Interviewer: How does an antibody grip a surface where greasy aromatic rings lie alongside positively charged arginines? That is the problem at this site on a DUF1905 domain-containing protein.

The target sequence is MIITFEAELWSWTARRADSWTFVSLPTDVSEEIRELPGPPRRGFGSLRVRVTVGDSTWATSIFPDKERSCYVLPVKRSIREAEAIEAGDVTTVRLELLD

The starting antibody Fv is VH: EVQLVESGGGLVQPGGSLRLSCAASGFSLVFSEMNWVRQAPGKGLEWVGEIGIKFNGGTTHYAESVKGRFTISRDDSKNSLYLQMNSLKTEDTAVYYCARLADDYFDNSSSGYNEAPWGQGTTVTVSS VL: DIVMTQTPLSLSVTPGQPASISCKSSQSLEDVLGEAWLNWVLQKPGQSPQRLIYEASNRDSGVPDRFSGSGSGTDFTLKISRVEAEDVGVYYCMQTEYPPTFGQGTKLEIK

This is the structural model for those sequences.
Amino acid sequence: MIITFEAELWSWTARRADSWTFVSLPTDVSEEIRELPGPPRRGFGSLRVRVTVGDSTWATSIFPDKERSCYVLPVKRSIREAEAIEAGDVTTVRLELLD
Amino acid sequence: EVQLVESGGGLVQPGGSLRLSCAASGFSLVFSEMNWVRQAPGKGLEWVGEIGIKFNGGTTHYAESVKGRFTISRDDSKNSLYLQMNSLKTEDTAVYYCARLADDYFDNSSSGYNEAPWGQGTTVTVSS
Amino acid sequence: DIVMTQTPLSLSVTPGQPASISCKSSQSLEDVLGEAWLNWVLQKPGQSPQRLIYEASNRDSGVPDRFSGSGSGTDFTLKISRVEAEDVGVYYCMQTEYPPTFGQGTKLEIK
Repeated sequence: MIITFEAELWSWTARRADSWTFVSLPTDVSEEIRELPGPPRRGFGSLRVRVTVGDSTWATSIFPDKERSCYVLPVKRSIREAEAIEAGDVTTVRLELLD
Repeated sequence: EVQLVESGGGLVQPGGSLRLSCAASGFSLVFSEMNWVRQAPGKGLEWVGEIGIKFNGGTTHYAESVKGRFTISRDDSKNSLYLQMNSLKTEDTAVYYCARLADDYFDNSSSGYNEAPWGQGTTVTVSS
Repeated sequence: DIVMTQTPLSLSVTPGQPASISCKSSQSLEDVLGEAWLNWVLQKPGQSPQRLIYEASNRDSGVPDRFSGSGSGTDFTLKISRVEAEDVGVYYCMQTEYPPTFGQGTKLEIK
């Protein structure tokens, strides 16, 4: 399954000096992913994905965020620097996952 | 430098309790699925349990041999992982490691070394 | 639970010679992207375990290139092209596609 969507980057700050940046998957996309058949996942419901943002492609996982009722995708600092994006920006995300 | 340090091991009688701690430094536990693994004297590695990240609900899974007796918790504000061990048995005697066994949530192709750290271990002896 | 079976359980090697360790899982460890969730871990005498290989074939930083991992599905191999004295210890395969499980370990000795 290949999914393309636009999403706003948002920040999570867990400690004084560190923050982590995410995008949220659309709710309808998140529901479709939760219904996918397939082999048991490594605990907790996370899924391995290949992601493309701008000219960057990398492998990571998406994981459910019960508070937001959607999957969230981490966007590493090295990717944000390469693509010149930051929290508050909207970017196009292409996501390849299990189907 | 990425590091995990376990503490809280010791000698305890059967039926007793211990609480192990694992302090992480050089990385944040917030987005790490963490594991406890043990090794009985002269034996191989045995997985004890895991705890998920906040976005996964922080759920825990346990090996059948410890289910109902052991509880894993995390305190992300202290960058720490805990193992509460109750109703200890002699077969729980082992070195206990905390470890990040795989970190698919935050692959970093430029960082390979120490991305799956193991602590030095803390010894638990359950004996009369 | 996923059973991880290692062969051999003990291996005695002349320095400079190659070594090969096999690991077989009771179910496929591959996801649909073709990534195999199999790691190789070394525990040197008196030390804690340390990962050598992740996702079947990727060496961790600082691991010498004489170590290589290969395999797919249920069959995996760790090879050491030229064994050195510092390579002694117990090698474990382990999987993380499911709740983690370890092989029995393969003890590598120098003869």

Designer: Every structure and outcome here is computed, not measured in an assay. H: and L: mark the binder's heavy and light chains, numbered sequentially, and unprefixed residues are the target's. Initially, H:Phe31 and H:Phe55 cover an aromatic patch around Trp12 and Phe22, while acidic side chains pair with Arg42 and Arg48.

Interviewer: Does the variant with H:I51W, H:D104S and H:D107G enhance binding?

Designer: No, it reduces predicted binding. In CDR-H3, H:Asp104 and H:Asp107 form salt bridges with Arg42 and Arg48, respectively, while H:Ile51 only grazes Phe44. Losing those charges plausibly hurts, but the variant has no reliable pose, and the bulky tryptophan may contribute.

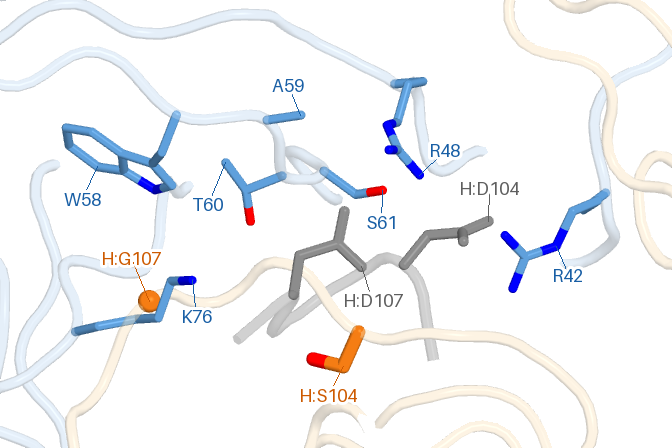
H:D107G and H:D104S are overlaid on the earlier pose near Arg42 and Arg48, with old side chains gray, new ones orange and target residues blue. In every panel, a dashed line is a polar contact in that particular model; the text counts only contacts that most of the models share.

Interviewer: Do H:I53V, L:D31V and L:T96W improve complementarity?

Designer: No, predicted binding worsens. H:Ile53 rests against Phe63, while L:Asp31 and L:Thr96 skim Arg48 and Arg42, respectively. The replacements shorten a packing side chain, remove an acid and add bulk, but without a dependable pose the cause stays open.

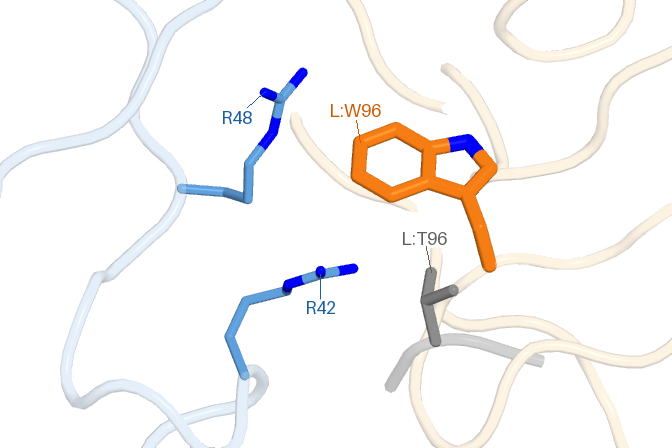
L:T96W is shown with Arg42 and Arg48.

Interviewer: Do H:F31Y, H:N108E and L:Y98M undermine what the starting design does well?

Designer: Yes, they weaken modelled binding. H:Phe31 in CDR-H1 nestles among Trp12, Trp20 and Phe22, whereas H:Asn108 has no stable contact and L:Tyr98 just brushes Arg42. An added hydroxyl may suit that aromatic patch poorly, though it is not isolated and the variant's placement is uncertain.

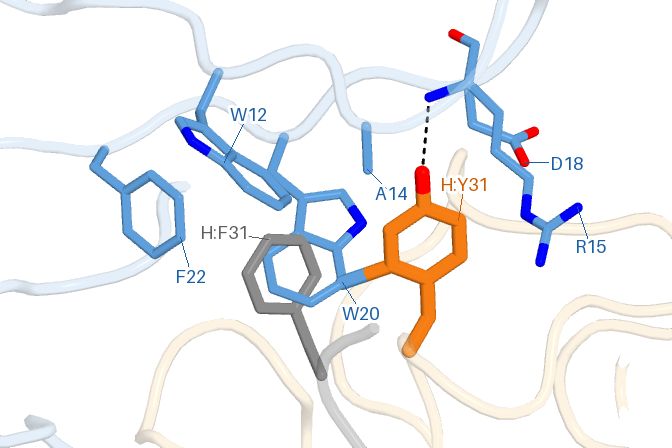
H:F31Y is shown with Trp12, Trp20 and Phe22.

Interviewer: Does combining H:S28T, H:Y105D and H:N108D enhance binding?

Designer: Yes, it enhances predicted binding and becomes the current lead. H:Thr28 keeps serine's contact with Trp20 and adds a hydrogen bond to Asp18. H:Asp105 retains Phe63 but gives up tyrosine's packing against Ser46 and Ser61, and H:108 still has no steady partner. Extra negative charge may suit this arginine-rich surface, but no single replacement can take the credit.

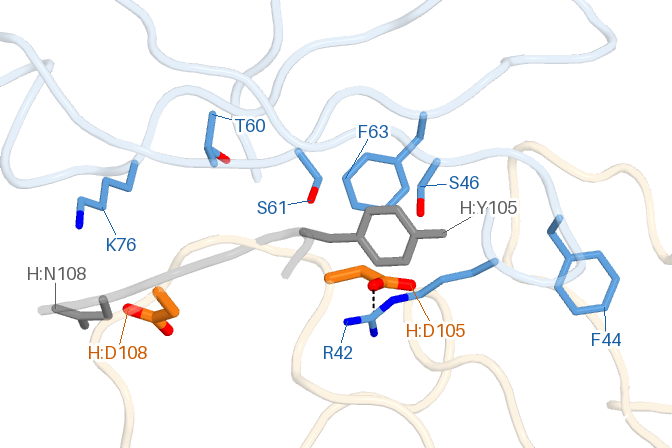
H:Y105D and H:N108D are shown with Ser46, Ser61, Phe63 and Lys76.

Interviewer: Does L:L33F improve the fit?

Designer: No, predicted binding is about the same, so leucine stays. This CDR-L1 position keeps Arg48 and trades Leu98 for Val49 and Arg50, apparently an even exchange.

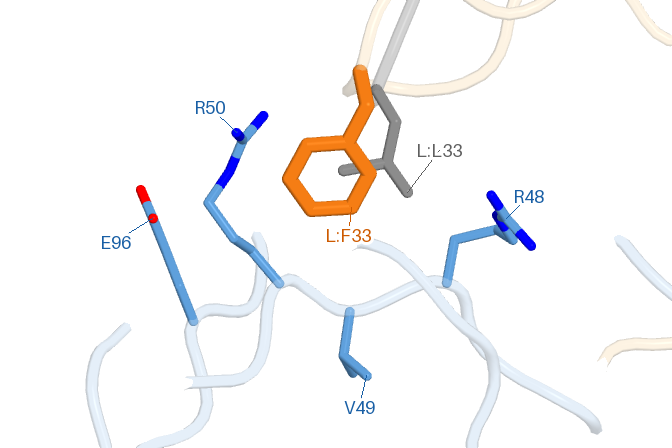
L:L33F is shown near Arg48, Val49 and Arg50, with the old binder overlaid on the new pose.

Interviewer: Do H:G52I, H:D107F and L:E35W undermine the current lead?

Designer: Yes, predicted binding falls sharply, and no trustworthy pose emerges. The original residues lightly touch Phe44, Lys76 and Arg48, respectively, which hardly explains so large a loss. Crowding or the removal of acids near basic residues could be responsible.

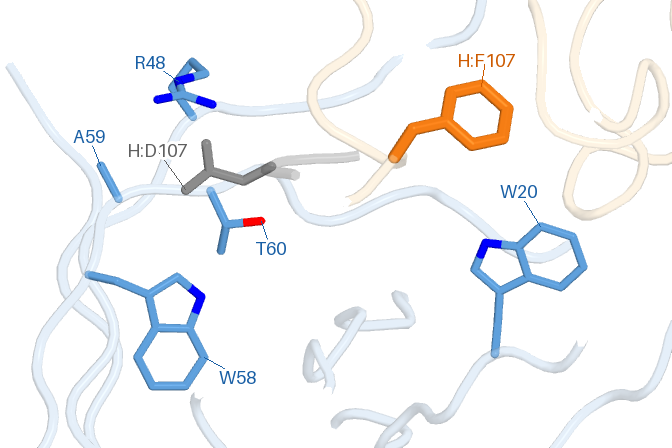
H:D107F is overlaid on the earlier pose near Trp20, Arg48 and Trp58.

Interviewer: Does the L:W37V variant enhance binding?

Designer: No, computed binding is essentially unaltered, and tryptophan stays. L:Trp37 in CDR-L1 lies against Arg42, while the smaller valine makes no lasting contact, suggesting that this packing is dispensable here.

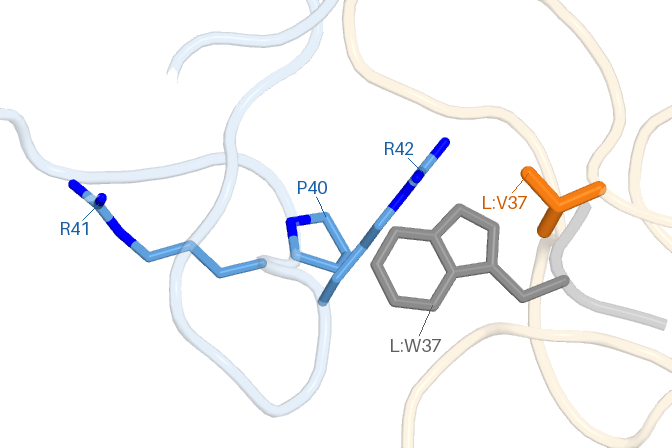
L:W37V is shown with Pro40, Arg41 and Arg42.

Interviewer: Do H:T28S, H:N114Y and L:L33F improve complementarity?

Designer: No, modelled binding worsens, with no reliable pose. In the current lead, H:Thr28 engages Asp18 and Trp20, L:Leu33 meets Arg48 and Leu98, and H:Asn114 has no regular partner. Since L:L33F alone is neutral, suspicion falls on the heavy-chain replacements or the combination.

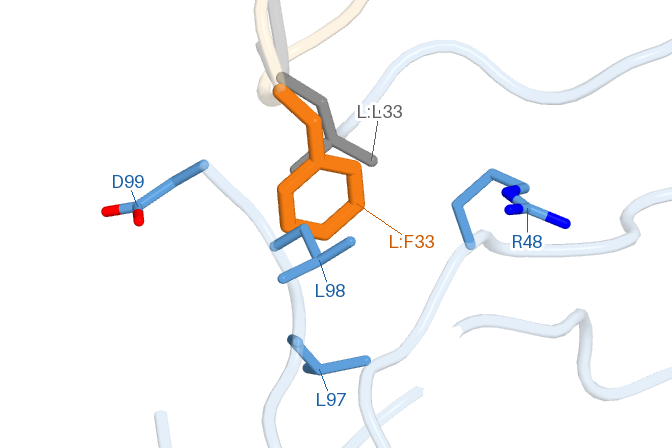
L:L33F is overlaid on the earlier pose near Arg48 and Leu98.

Interviewer: Does H:F55K undermine what the current lead does well?

Designer: Yes, it severely weakens predicted binding. H:Phe55 in CDR-H2 packs against Trp10, Phe22, Asp65 and Val72, and shares a backbone hydrogen bond with Lys66. Lysine yields no dependable pose, probably because a flexible, charged chain cannot replace a ring in this largely nonpolar pocket.

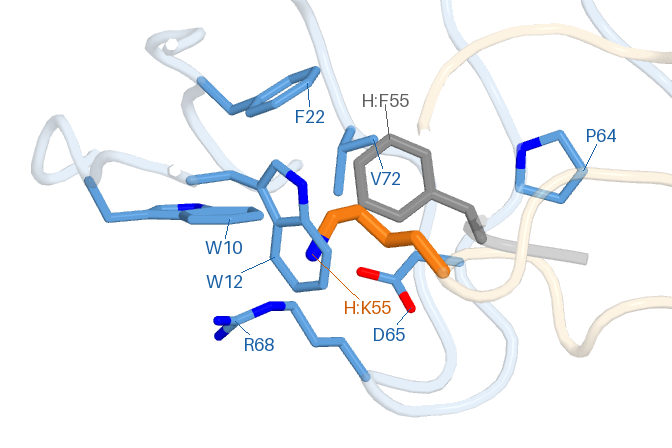
H:F55K is shown with Trp10, Phe22, Asp65 and Val72.

Interviewer: Does the variant with H:E33W, H:I53L and H:K54I enhance binding?

Designer: No, it reduces expected binding. H:Trp33 keeps glutamate's contact with Phe44 and adds Arg42, Ser46 and Phe63. H:Leu53 still meets Phe63, but H:Ile54 scarcely reaches Trp12, where lysine packs. The added contacts may not repay the looser hold on Trp12 or the lost acid near Arg42.

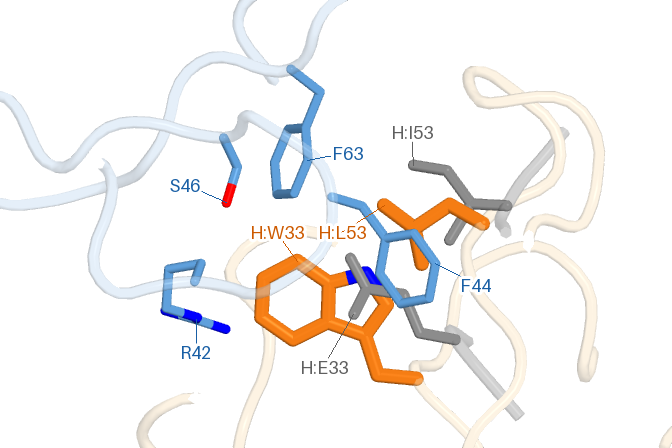
H:E33W and H:I53L are shown with Arg42, Phe44, Ser46 and Phe63.

Interviewer: Does H:F31M improve complementarity?

Designer: Yes, predicted binding improves, making this the current lead. Methionine touches the same Trp12, Trp20 and Phe22 as phenylalanine. Meanwhile H:Thr28 gains packing against Trp12 and Ala14, and H:Tyr113 gains a hydrogen bond to Asp18. A flexible hydrophobic chain may fit among the rings more easily and let its neighbours settle closer.

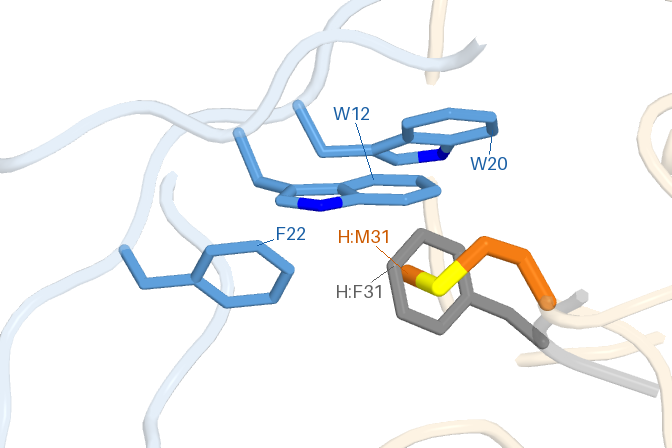
H:F31M is shown with Trp12, Trp20 and Phe22.

Interviewer: Does L:V32P undermine that fit?

Designer: No, it keeps pace in predicted binding, and valine is retained. Both residues contact Leu98 and Asp99 from CDR-L1, so either compact nonpolar side chain seems adequate.

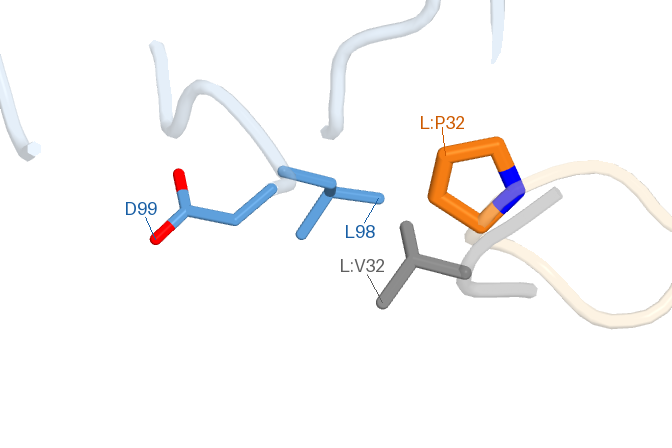
L:V32P is shown with Leu98 and Asp99.

Interviewer: Does combining H:M31F, H:F55L and L:W37Y enhance binding?

Designer: No, it greatly reduces predicted binding. H:Leu55 keeps Asp65 and Val72 but loses Trp10, Phe22 and the backbone bond to Lys66. H:Phe31 retains methionine's partners, and L:Tyr37 exchanges packing against Arg41 and Arg42 for a hydrogen bond to Arg48. H:Thr28 also loses Trp12 and Asp18, and H:Lys54 loses Trp12. A looser grip on the aromatic patch is the likely cause.

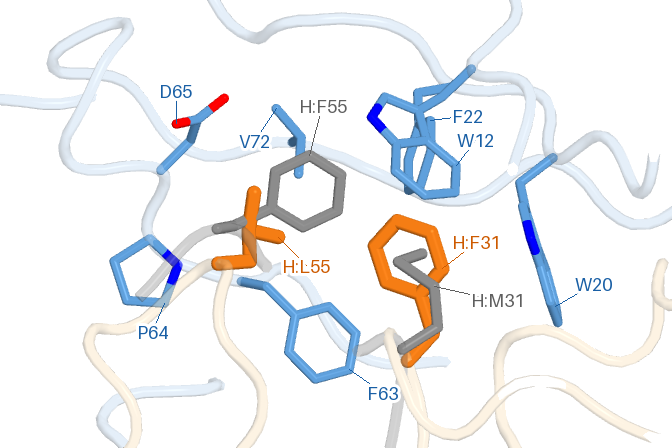
H:F55L and H:M31F are shown with Trp12, Trp20, Phe22 and Val72.

Interviewer: Does H:T28S alone improve complementarity?

Designer: No, computed binding becomes far worse. Serine at this CDR-H1 position preserves the Asp18 hydrogen bond and Trp20 contact but loses Trp12 and Ala14. Hydrogen bonds also vanish from H:Thr59 to Lys66, H:His61 to Gly43 and H:Tyr113 to Asp18. Threonine's methyl group apparently helps seat the wider interface.

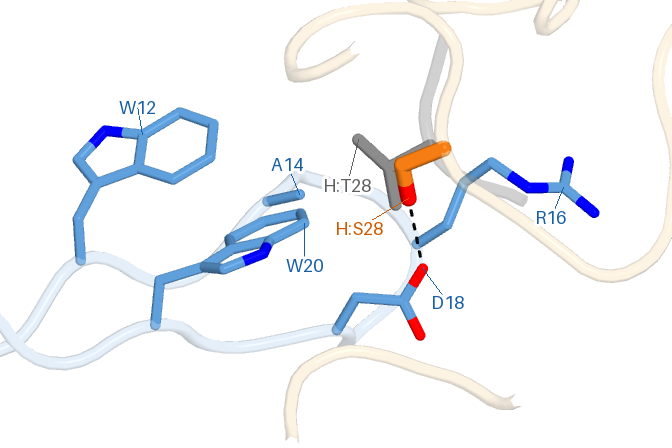
H:T28S is shown with Trp12, Ala14, Asp18 and Trp20.

Interviewer: Do H:F27V, H:N56D and L:V32N undermine the current lead?

Designer: No, predicted binding holds about level, and they are not carried forward. H:Val27 loses a faint contact with Arg16, while H:Asp56 keeps Phe44 and adds a backbone hydrogen bond to Lys66. L:Asn32 leaves Leu98 and Asp99 for Pro39 and a hydrogen bond to the Arg48 backbone. Losses elsewhere, including H:Thr28 against Trp12 and Ala14, may cancel the gains.

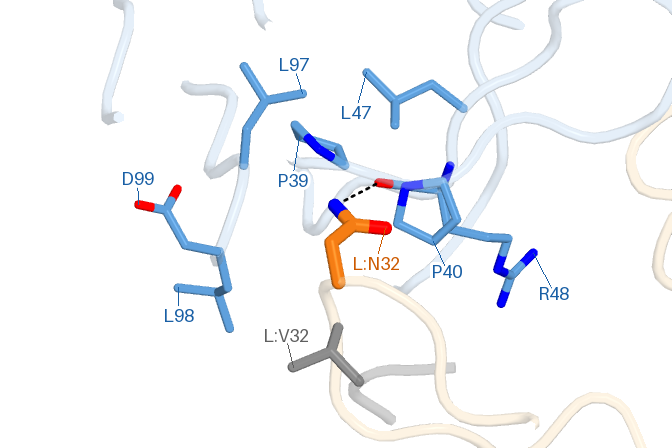
L:V32N is shown with Pro39, Arg48, Leu98 and Asp99.

Interviewer: Does the variant with H:N56S, H:F106L and L:E35D enhance binding?

Designer: Yes, it enhances predicted binding and becomes the current lead. H:Leu106 in CDR-H3 keeps Phe22, Phe63 and Pro74, and a backbone hydrogen bond to Trp20 replaces packing there. H:Ser56 eases away from Phe44, and L:Asp35 preserves the Arg48 salt bridge. H:Asp105 shifts from Phe63 to Thr60, L:Leu33 gains Arg48, and L:Trp37 loses Arg41. Smaller side chains may allow closer seating, though their individual effects are unresolved.

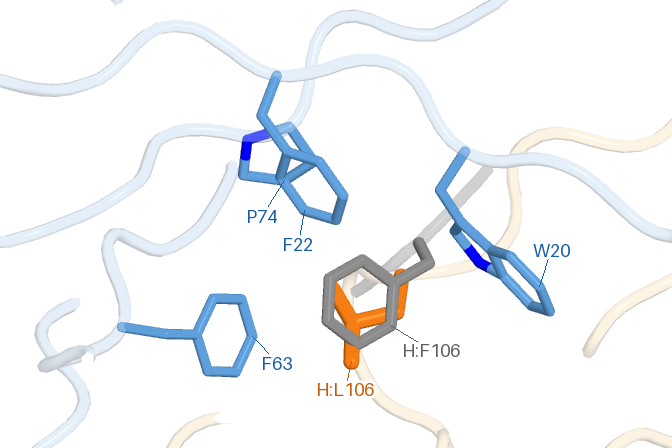
H:F106L is shown with Trp20, Phe22, Phe63 and Pro74.

Interviewer: Which design is best overall?

Designer: This one, which is predicted to bind far better than the start. It carries H:S28T, H:F31M, H:N56S, H:Y105D, H:F106L, H:N108D and L:E35D.

Its sequence is VH: EVQLVESGGGLVQPGGSLRLSCAASGFTLVMSEMNWVRQAPGKGLEWVGEIGIKFSGGTTHYAESVKGRFTISRDDSKNSLYLQMNSLKTEDTAVYYCARLADDDLDDSSSGYNEAPWGQGTTVTVSS VL: DIVMTQTPLSLSVTPGQPASISCKSSQSLEDVLGDAWLNWVLQKPGQSPQRLIYEASNRDSGVPDRFSGSGSGTDFTLKISRVEAEDVGVYYCMQTEYPPTFGQGTKLEIK

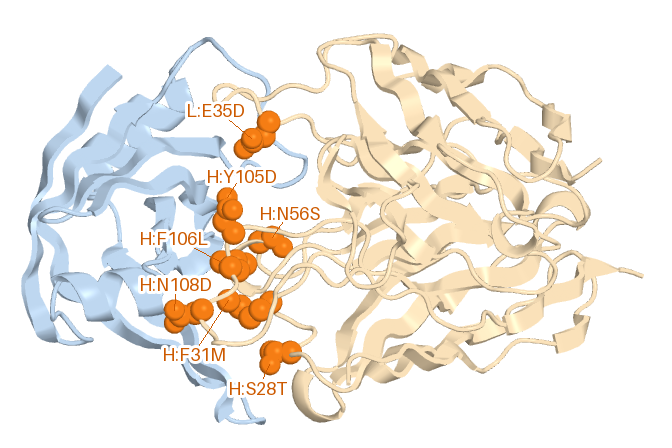
The final complex shows the target in pale blue, the binder in pale orange and side chains that differ from the start as orange spheres.

Interviewer: What does this target want from a binder?

Designer: The predictions favor closely fitted nonpolar groups on the aromatic patch. Single replacements give the clearest evidence: threonine at H:28 beside Trp12 and Asp18, flexible methionine at H:31 among Trp12, Trp20 and Phe22, and phenylalanine at H:55 against Trp10 and Val72. Leucine at H:106 extends that packing, though its support comes from a combination.

Around the arginines, they favor acids. In the final model, H:Asp105, L:Asp31 and L:Asp35 pair with Arg48, and H:Asp108 pairs with Arg80. Positions L:32, L:33 and L:37 tolerate some variation. The predictions argue against lysine at H:55, trimming H:28 to serine, and combinations that remove acids while adding bulky rings.